A nanobody against a Bacillaceae DnaA N-terminal domain-containing protein

The starting design is a 118-residue nanobody (VHH) that sits against a helical face of a DnaA N-terminal domain-containing protein from Bacillaceae, using both its CDR loops and its framework. All structures and binding outcomes here are computed predictions, not measurements.

Target sequence: MSQIWTSVKERLREEMEKQSYKTWIENTLAAINEDDLIIYCDNEFQRDWLEKQYIDLIFHTVKVITGQTYEIYFEVKSKDSLIGSVDDMDTLRKKVTDLEKSMKALEERLRRLEGTGSSTH

Starting design: EVQLVESGGGLVQAGGSLRLSCAASGFTVSTKTMGWYRQAPGKQRVVVASILSSGRTLYPDSVKGRFTISRDNAKNTVYLQMNSLKPEDTAVYYCAKGDPGTSDYEHWGQGTQVTVSS

Computed backbone of the complex, before any changes:
Amino acid sequence: MSQIWTSVKERLREEMEKQSYKTWIENTLAAINEDDLIIYCDNEFQRDWLEKQYIDLIFHTVKVITGQTYEIYFEVKSKDSLIGSVDDMDTLRKKVTDLEKSMKALEERLRRLEGTGSSTH
Amino acid sequence: EVQLVESGGGLVQAGGSLRLSCAASGFTVSTKTMGWYRQAPGKQRVVVASILSSGRTLYPDSVKGRFTISRDNAKNTVYLQMNSLKPEDTAVYYCAKGDPGTSDYEHWGQGTQVTVSS
Repeated sequence: MSQIWTSVKERLREEMEKQSYKTWIENTLAAINEDDLIIYCDNEFQRDWLEKQYIDLIFHTVKVITGQTYEIYFEVKSKDSLIGSVDDMDTLRKKVTDLEKSMKALEERLRRLEGTGSSTH
Repeated sequence: EVQLVESGGGLVQAGGSLRLSCAASGFTVSTKTMGWYRQAPGKQRVVVASILSSGRTLYPDSVKGRFTISRDNAKNTVYLQMNSLKPEDTAVYYCAKGDPGTSDYEHWGQGTQVTVSS
């Protein structure tokens, strides 16, 4: 979670009605990639609502806190939300491991078949 | 044609006050986010106040409590009241027009010089 987003959330807590902050902002996380600020939401409804109703407040709050202009994107927290997520990588690693195991089993069978005549050798 | 004309700058002693005005034409100030920016010699232009179309105001910590942005919709004019001025507030101050939901601050005034002597 970015240090900038923590500061922005604190300012948004001061600027928004308490219930609105708790409903829409409190549980969000964010990441910064160069000039992009990516805000992660719990679900699509929250994402769409923030993008439609709070983008101006968020954009300008970020600007007064940082002095910088960021492009703001809203994403849903999910197993698919980040490239190289642990779940995606674990799935790929498991498939690679299964293939390696199958290859080794086939190689051992081939070696045994080649070696069946070696009892004379 | 969108035009923004700043006025009210000048020379003032530290601790003093100034009020800047931004007369707008070609659009209605209440429908847009308006901002005041400043640029000191050799520095980047930075925001010092914003007023959103909702009327909400936002300030960086460096000026919060000292500067107040406001608007007069009948005169289509935005103001910056600057109190407790410090030498580090010396800069050219610019009025800017933005659109809601975009990063596009495409229209700027010519600027007004504020000089705060120690």

Numbering is sequential along each chain and follows no antibody scheme. Binder T33 in CDR1 rests against target H60. In CDR2, L52 lies against target L57 and H60, and L58 against target E15, H60 and V64. Binder R56 touches target L57 and forms a salt bridge with target E15, as well as a hydrogen bond to its backbone. In CDR3, P100 meets target D56.

From the framework, Y37, V47 and P60 cover target K63 and V64, with Y37 hydrogen bonding to the lysine. Target R11 forms a salt bridge with binder D61 and a hydrogen bond with the backbone of binder Y59. Binder K64 pairs with target E14, although it also lies near the like charge of R11.

1. Should the binder carry T33→V + Y59→P, its predicted affinity falls sharply. The variant cannot be placed reliably on the target, so its contacts are unknown. Valine removes a CDR1 hydroxyl beside target H60, while proline constrains the CDR2 backbone where it bonds to target R11. Either could be responsible, and this trial does not separate them.

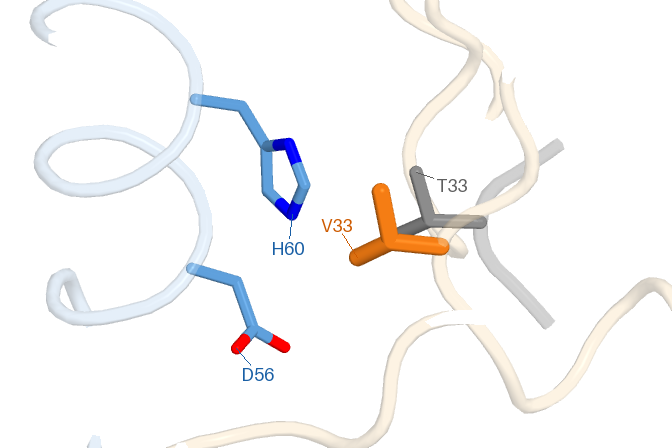
T33→V near target D56 and H60, with the old side chain gray, the new one orange and target residues blue. The close-ups each come from a single predicted structure, whose polar contacts are dashed; some don't hold up in repeat predictions, and the text doesn't count them.

2. The predicted affinity conferred by S103→H exceeds that of the starting design. The CDR3 serine only grazes target F59, T69 and E71. Histidine lies against target I55 and F59, hydrogen bonds to D56 and makes a backbone hydrogen bond to H60. Binder Y105 also gains contact with target K63. A ring that is both flat and polar probably suits this mixed patch. The variant becomes the current lead.

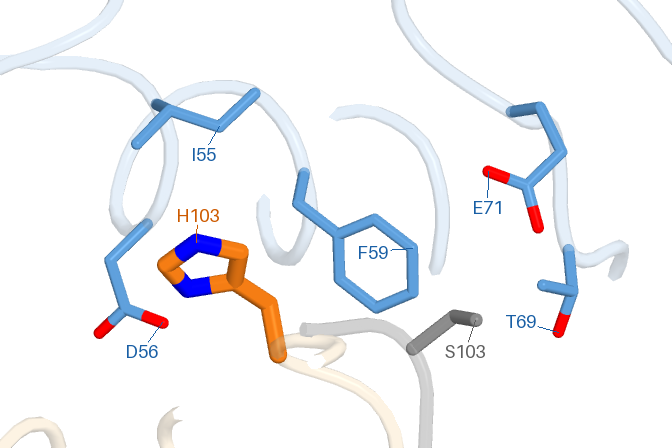
S103→H with target I55, D56, F59, T69 and E71.

3. Once D104→Q is introduced, the nanobody is predicted to bind far more weakly. In the current lead, this CDR3 aspartate rests on target F59 and forms a salt bridge with target K63. With glutamine, no dependable binding arrangement emerges. The new side chain is neutral and one carbon longer, and that extra length may misplace its polar end.

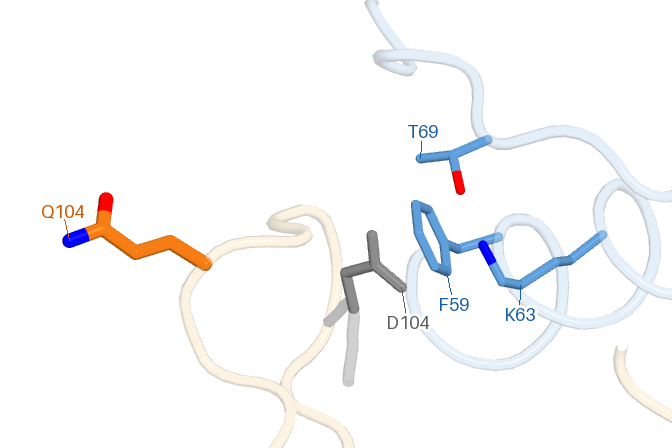
D104→Q laid onto the earlier design's pose, with target F59, K63 and T69.

4. Should the binder carry D104→G, its affinity is expected to fall. Glycine gives up the salt bridge to target K63 and keeps only a faint touch on target F59. The likely cost is the absence of a side chain to engage either residue, perhaps with a looser CDR3 as well.

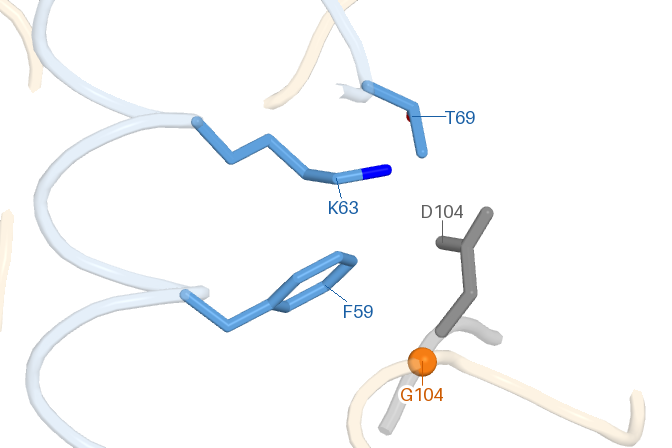
D104→G beside target F59, K63 and T69.

5. The modelled affinity conferred by R56→T far exceeds that of the current lead. The CDR2 arginine hydrogen bonds to the backbone of target E15 and leans on target L57, whereas threonine hardly reaches either. Binder Y37 also loses its packing against target K63. These losses do not explain the gain, though a short side chain may be easier to accommodate than a long, flexible one. The mutation is carried forward.

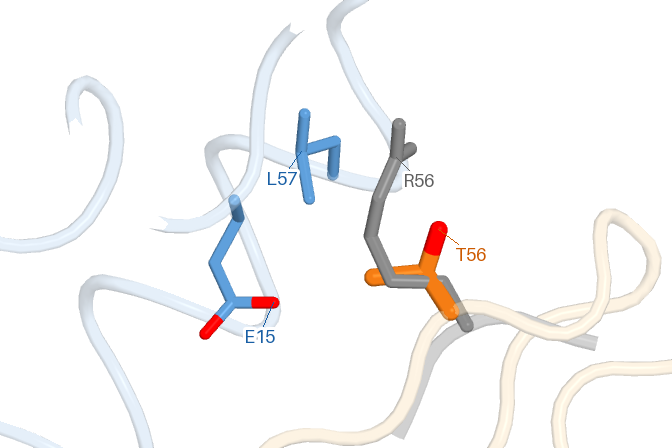
R56→T with target E15 and L57.

6. Once H103→G is introduced, predicted binding weakens. The histidine's packing against target I55, D56 and F59 and its hydrogen bonds to D56 and H60 give way to glancing contact with F59 and H60. Binder Y37 returns to target K63, and the backbone of binder G101 bonds to target D56, but these apparently cannot replace the ring.

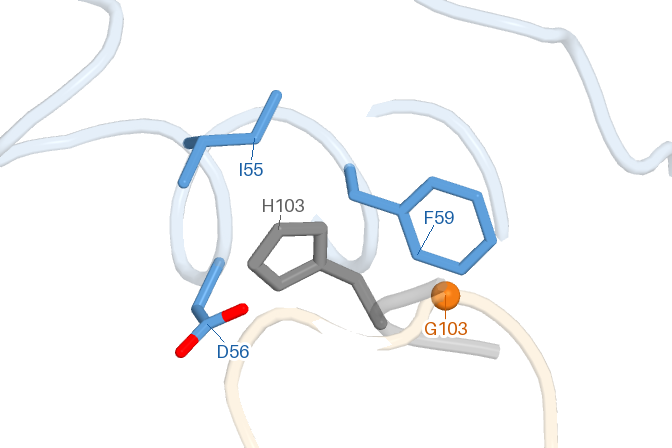
H103→G with target I55, D56 and F59.

7. Should the binder carry D104→M, its computed affinity drops steeply. Methionine contacts target T69, in a loop, instead of target F59 and K63. Binder H103 loses its backbone bond to target H60, and binder Y105 leaves K63, although binder Y37 regains contact there. A long nonpolar side chain seems to unsettle this whole stretch of CDR3.

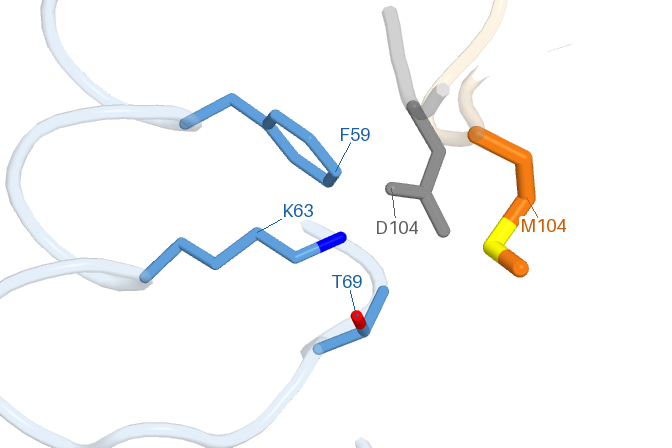
D104→M with target F59, K63 and T69.

8. The predicted affinity conferred by K32→N + G98→A exceeds that of the current lead. Position 32 in CDR1 has no lasting contact with the target before or after. In CDR3, alanine just brushes target H60, where glycine makes no steady contact. The contacts explain little. Alanine may stiffen the loop, or removing the lysine's charge may help, but neither mutation can take the credit alone. Both are carried forward.

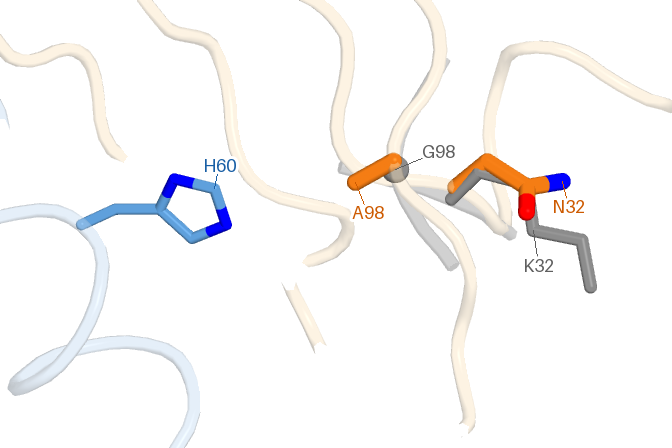
K32→N + G98→A, with target H60.

9. Once L52→Y is introduced, the nanobody becomes a much weaker binder in the prediction. Tyrosine keeps the leucine's contacts with target L57 and H60, reaches target D56 and hydrogen bonds to H60. Around it, binder T33 shifts its packing from H60 to D56, and binder V47 leaves target K63 and V64. Binder T56 gains contact with target L57, and binder K64 a salt bridge to target E15. The larger ring appears to push the binder into a poorer fit.

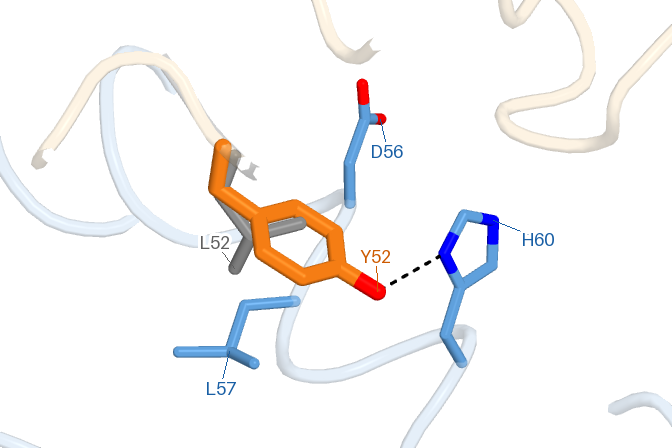
L52→Y with target D56, L57 and H60, the old binder laid onto the new pose.

10. Should the binder carry A98→S, its affinity is expected to fall a long way. Serine turns the alanine's light touch on target H60 into a hydrogen bond, and binder Y37 gains contact with target K63. The contacts do not account for the loss. One possibility is that taking the hydroxyl out of water costs more than its new bond returns.

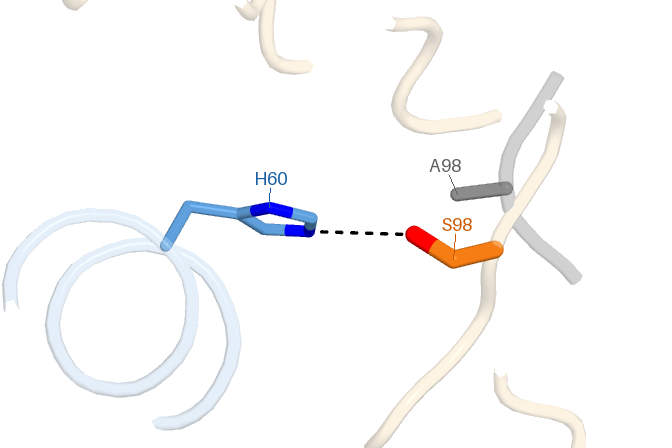
A98→S beside target H60.

11. The computed affinity conferred by D104→N roughly equals that of the current lead. Asparagine stays against target F59 and replaces the salt bridge to target K63 with a hydrogen bond. Set beside glutamine, glycine and methionine, this suggests that a polar side chain of aspartate's size matters more than the charge itself. The current lead keeps D104.

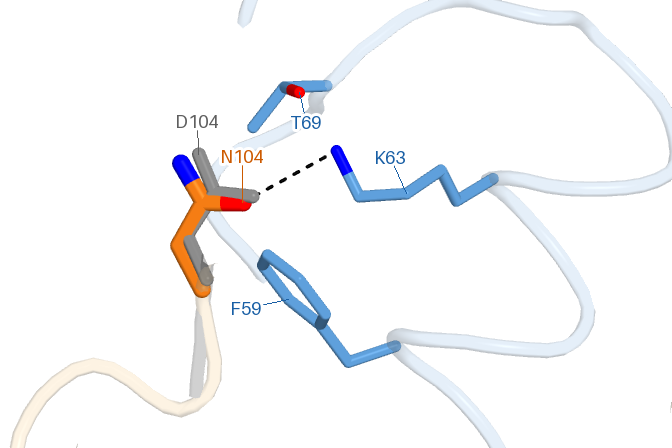
D104→N with target F59, K63 and T69.

12. Once S50→D + L58→F is introduced, modelled binding becomes far weaker. In CDR2, serine only skims target H60 and V64, while aspartate presses against H60, hydrogen bonds to it and forms a salt bridge with target K63. Phenylalanine keeps target H60 and V64 but trades E15 for L57. Binder Y37 and K64 gain polar links to target K63 and E15, respectively. However, binder T33 loses target D56 and H60, and binder L52 loses target L57. The displaced contacts may outweigh the new ones, though this trial cannot assign the loss to either mutation.

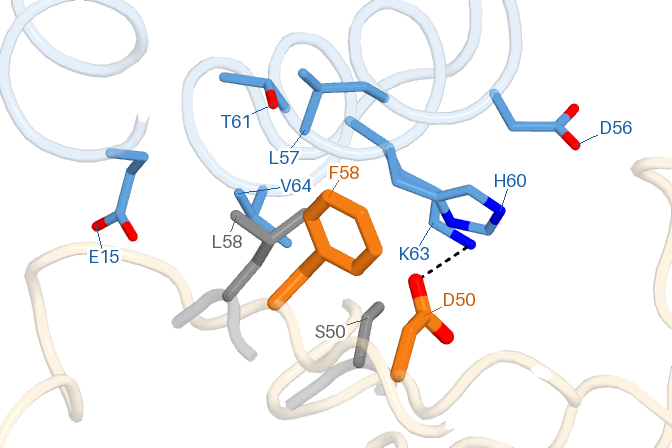
S50→D + L58→F with target E15, D56, L57, H60, T61, K63 and V64.

13. Should the binder carry G101→S, its predicted affinity holds about steady. Neither residue makes a persistent contact with the target, so this CDR3 position probably has room for a small side chain. The current lead keeps glycine.

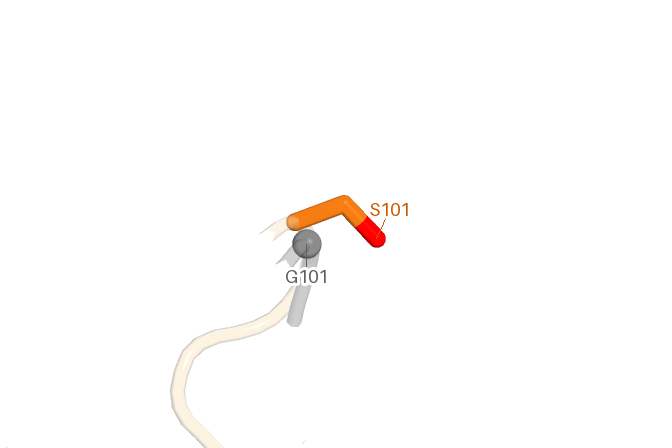
G101→S, with no target residue close enough to be drawn.

14. The modelled affinity conferred by S50→N trails that of the current lead. Like serine, asparagine makes only marginal contact with target H60 and V64. Elsewhere, binder L58 gains contact with target L57, while binder Y105 comes away from target K63. The larger side chain may shift its neighbors without adding a useful interaction of its own.

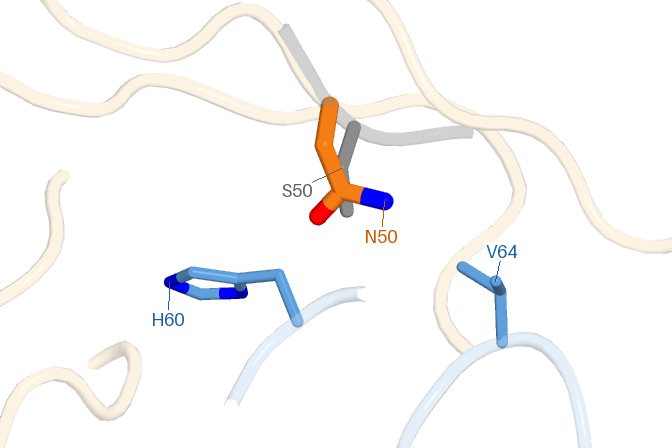
S50→N with target H60 and V64.

15. Once L58→F is introduced alone, the nanobody is expected to bind far more weakly. Leucine fits among target E15, H60 and V64, whereas the phenylalanine variant has no trustworthy placement. The rigid ring is probably too bulky for this spot. This mutation could be enough to explain trial 12, although the effect of S50→D alone remains unknown.

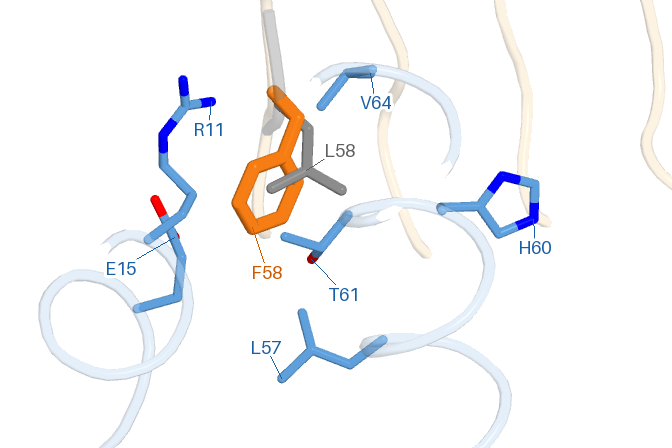
L58→F laid onto the earlier design's pose, with target R11, E15, L57, H60, T61 and V64.

16. Should the binder carry H103→G, now alongside N32 and A98, its predicted affinity falls. Glycine keeps the backbone hydrogen bond to target H60 but loses the packing against target I55 and F59 and the bond to target D56. Binder T33 also loses its hydrogen bond to D56. Together with trial 6, this points to the histidine side chain as the useful part.

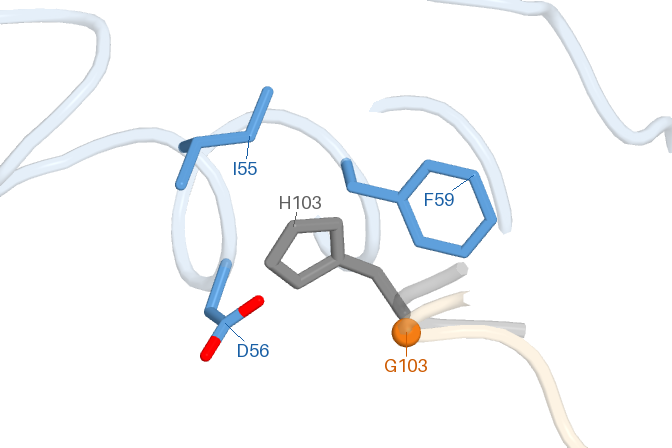
H103→G beside target I55, D56 and F59.

The best design overall is the variant from trial 8, which carries K32→N + R56→T + G98→A + S103→H. It is predicted to bind far more tightly than the starting design, and its interface is modelled with confidence.

Final design: EVQLVESGGGLVQAGGSLRLSCAASGFTVSTNTMGWYRQAPGKQRVVVASILSSGTTLYPDSVKGRFTISRDNAKNTVYLQMNSLKPEDTAVYYCAKADPGTHDYEHWGQGTQVTVSS

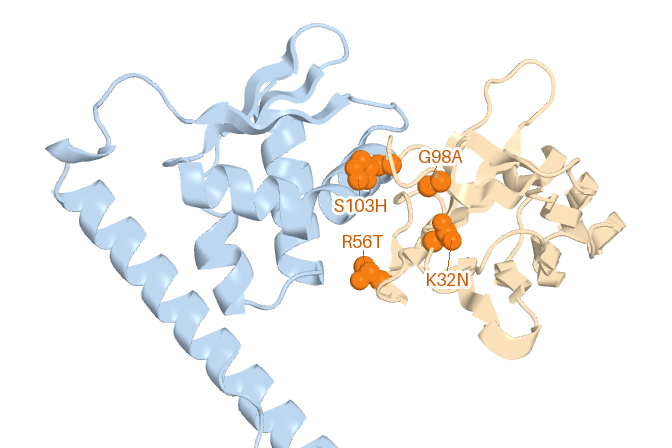
The whole final complex, with the target pale blue, the binder pale orange and side chains that differ from the start as orange spheres.

Against this target, the predictions favor a binder that covers the helical surface from target I55 to V64 with closely sized side chains. In CDR3, they favor histidine at 103, lying against target I55 and F59 and bonding to D56. At 104 they favor a short polar residue, aspartate or asparagine, that reaches target F59 and K63. Binder Y105 adds contact with target H60 and K63.

In CDR2, the predictions favor leucines at 52 and 58 around target H60, serine over asparagine at 50, and threonine over arginine at 56. Binder N32 and A98 are favored as a pair, and position 101 accepts glycine or serine. The rest of the interface comes from binder T33 at target D56 and H60, binder V47 and P60 around target V64, and binder Y59, D61 and K64 at target R11 and E14, though none of these is tested alone.

The predictions argue against aromatic bulk at binder 52 or 58, serine at 98, glycine at 103 or 104, longer side chains at 104, and the pair T33→V + Y59→P. An added hydrogen bond to target H60 is not enough to improve a design: the variants that gain one from binder position 50, 52 or 98 are all predicted to bind far more weakly.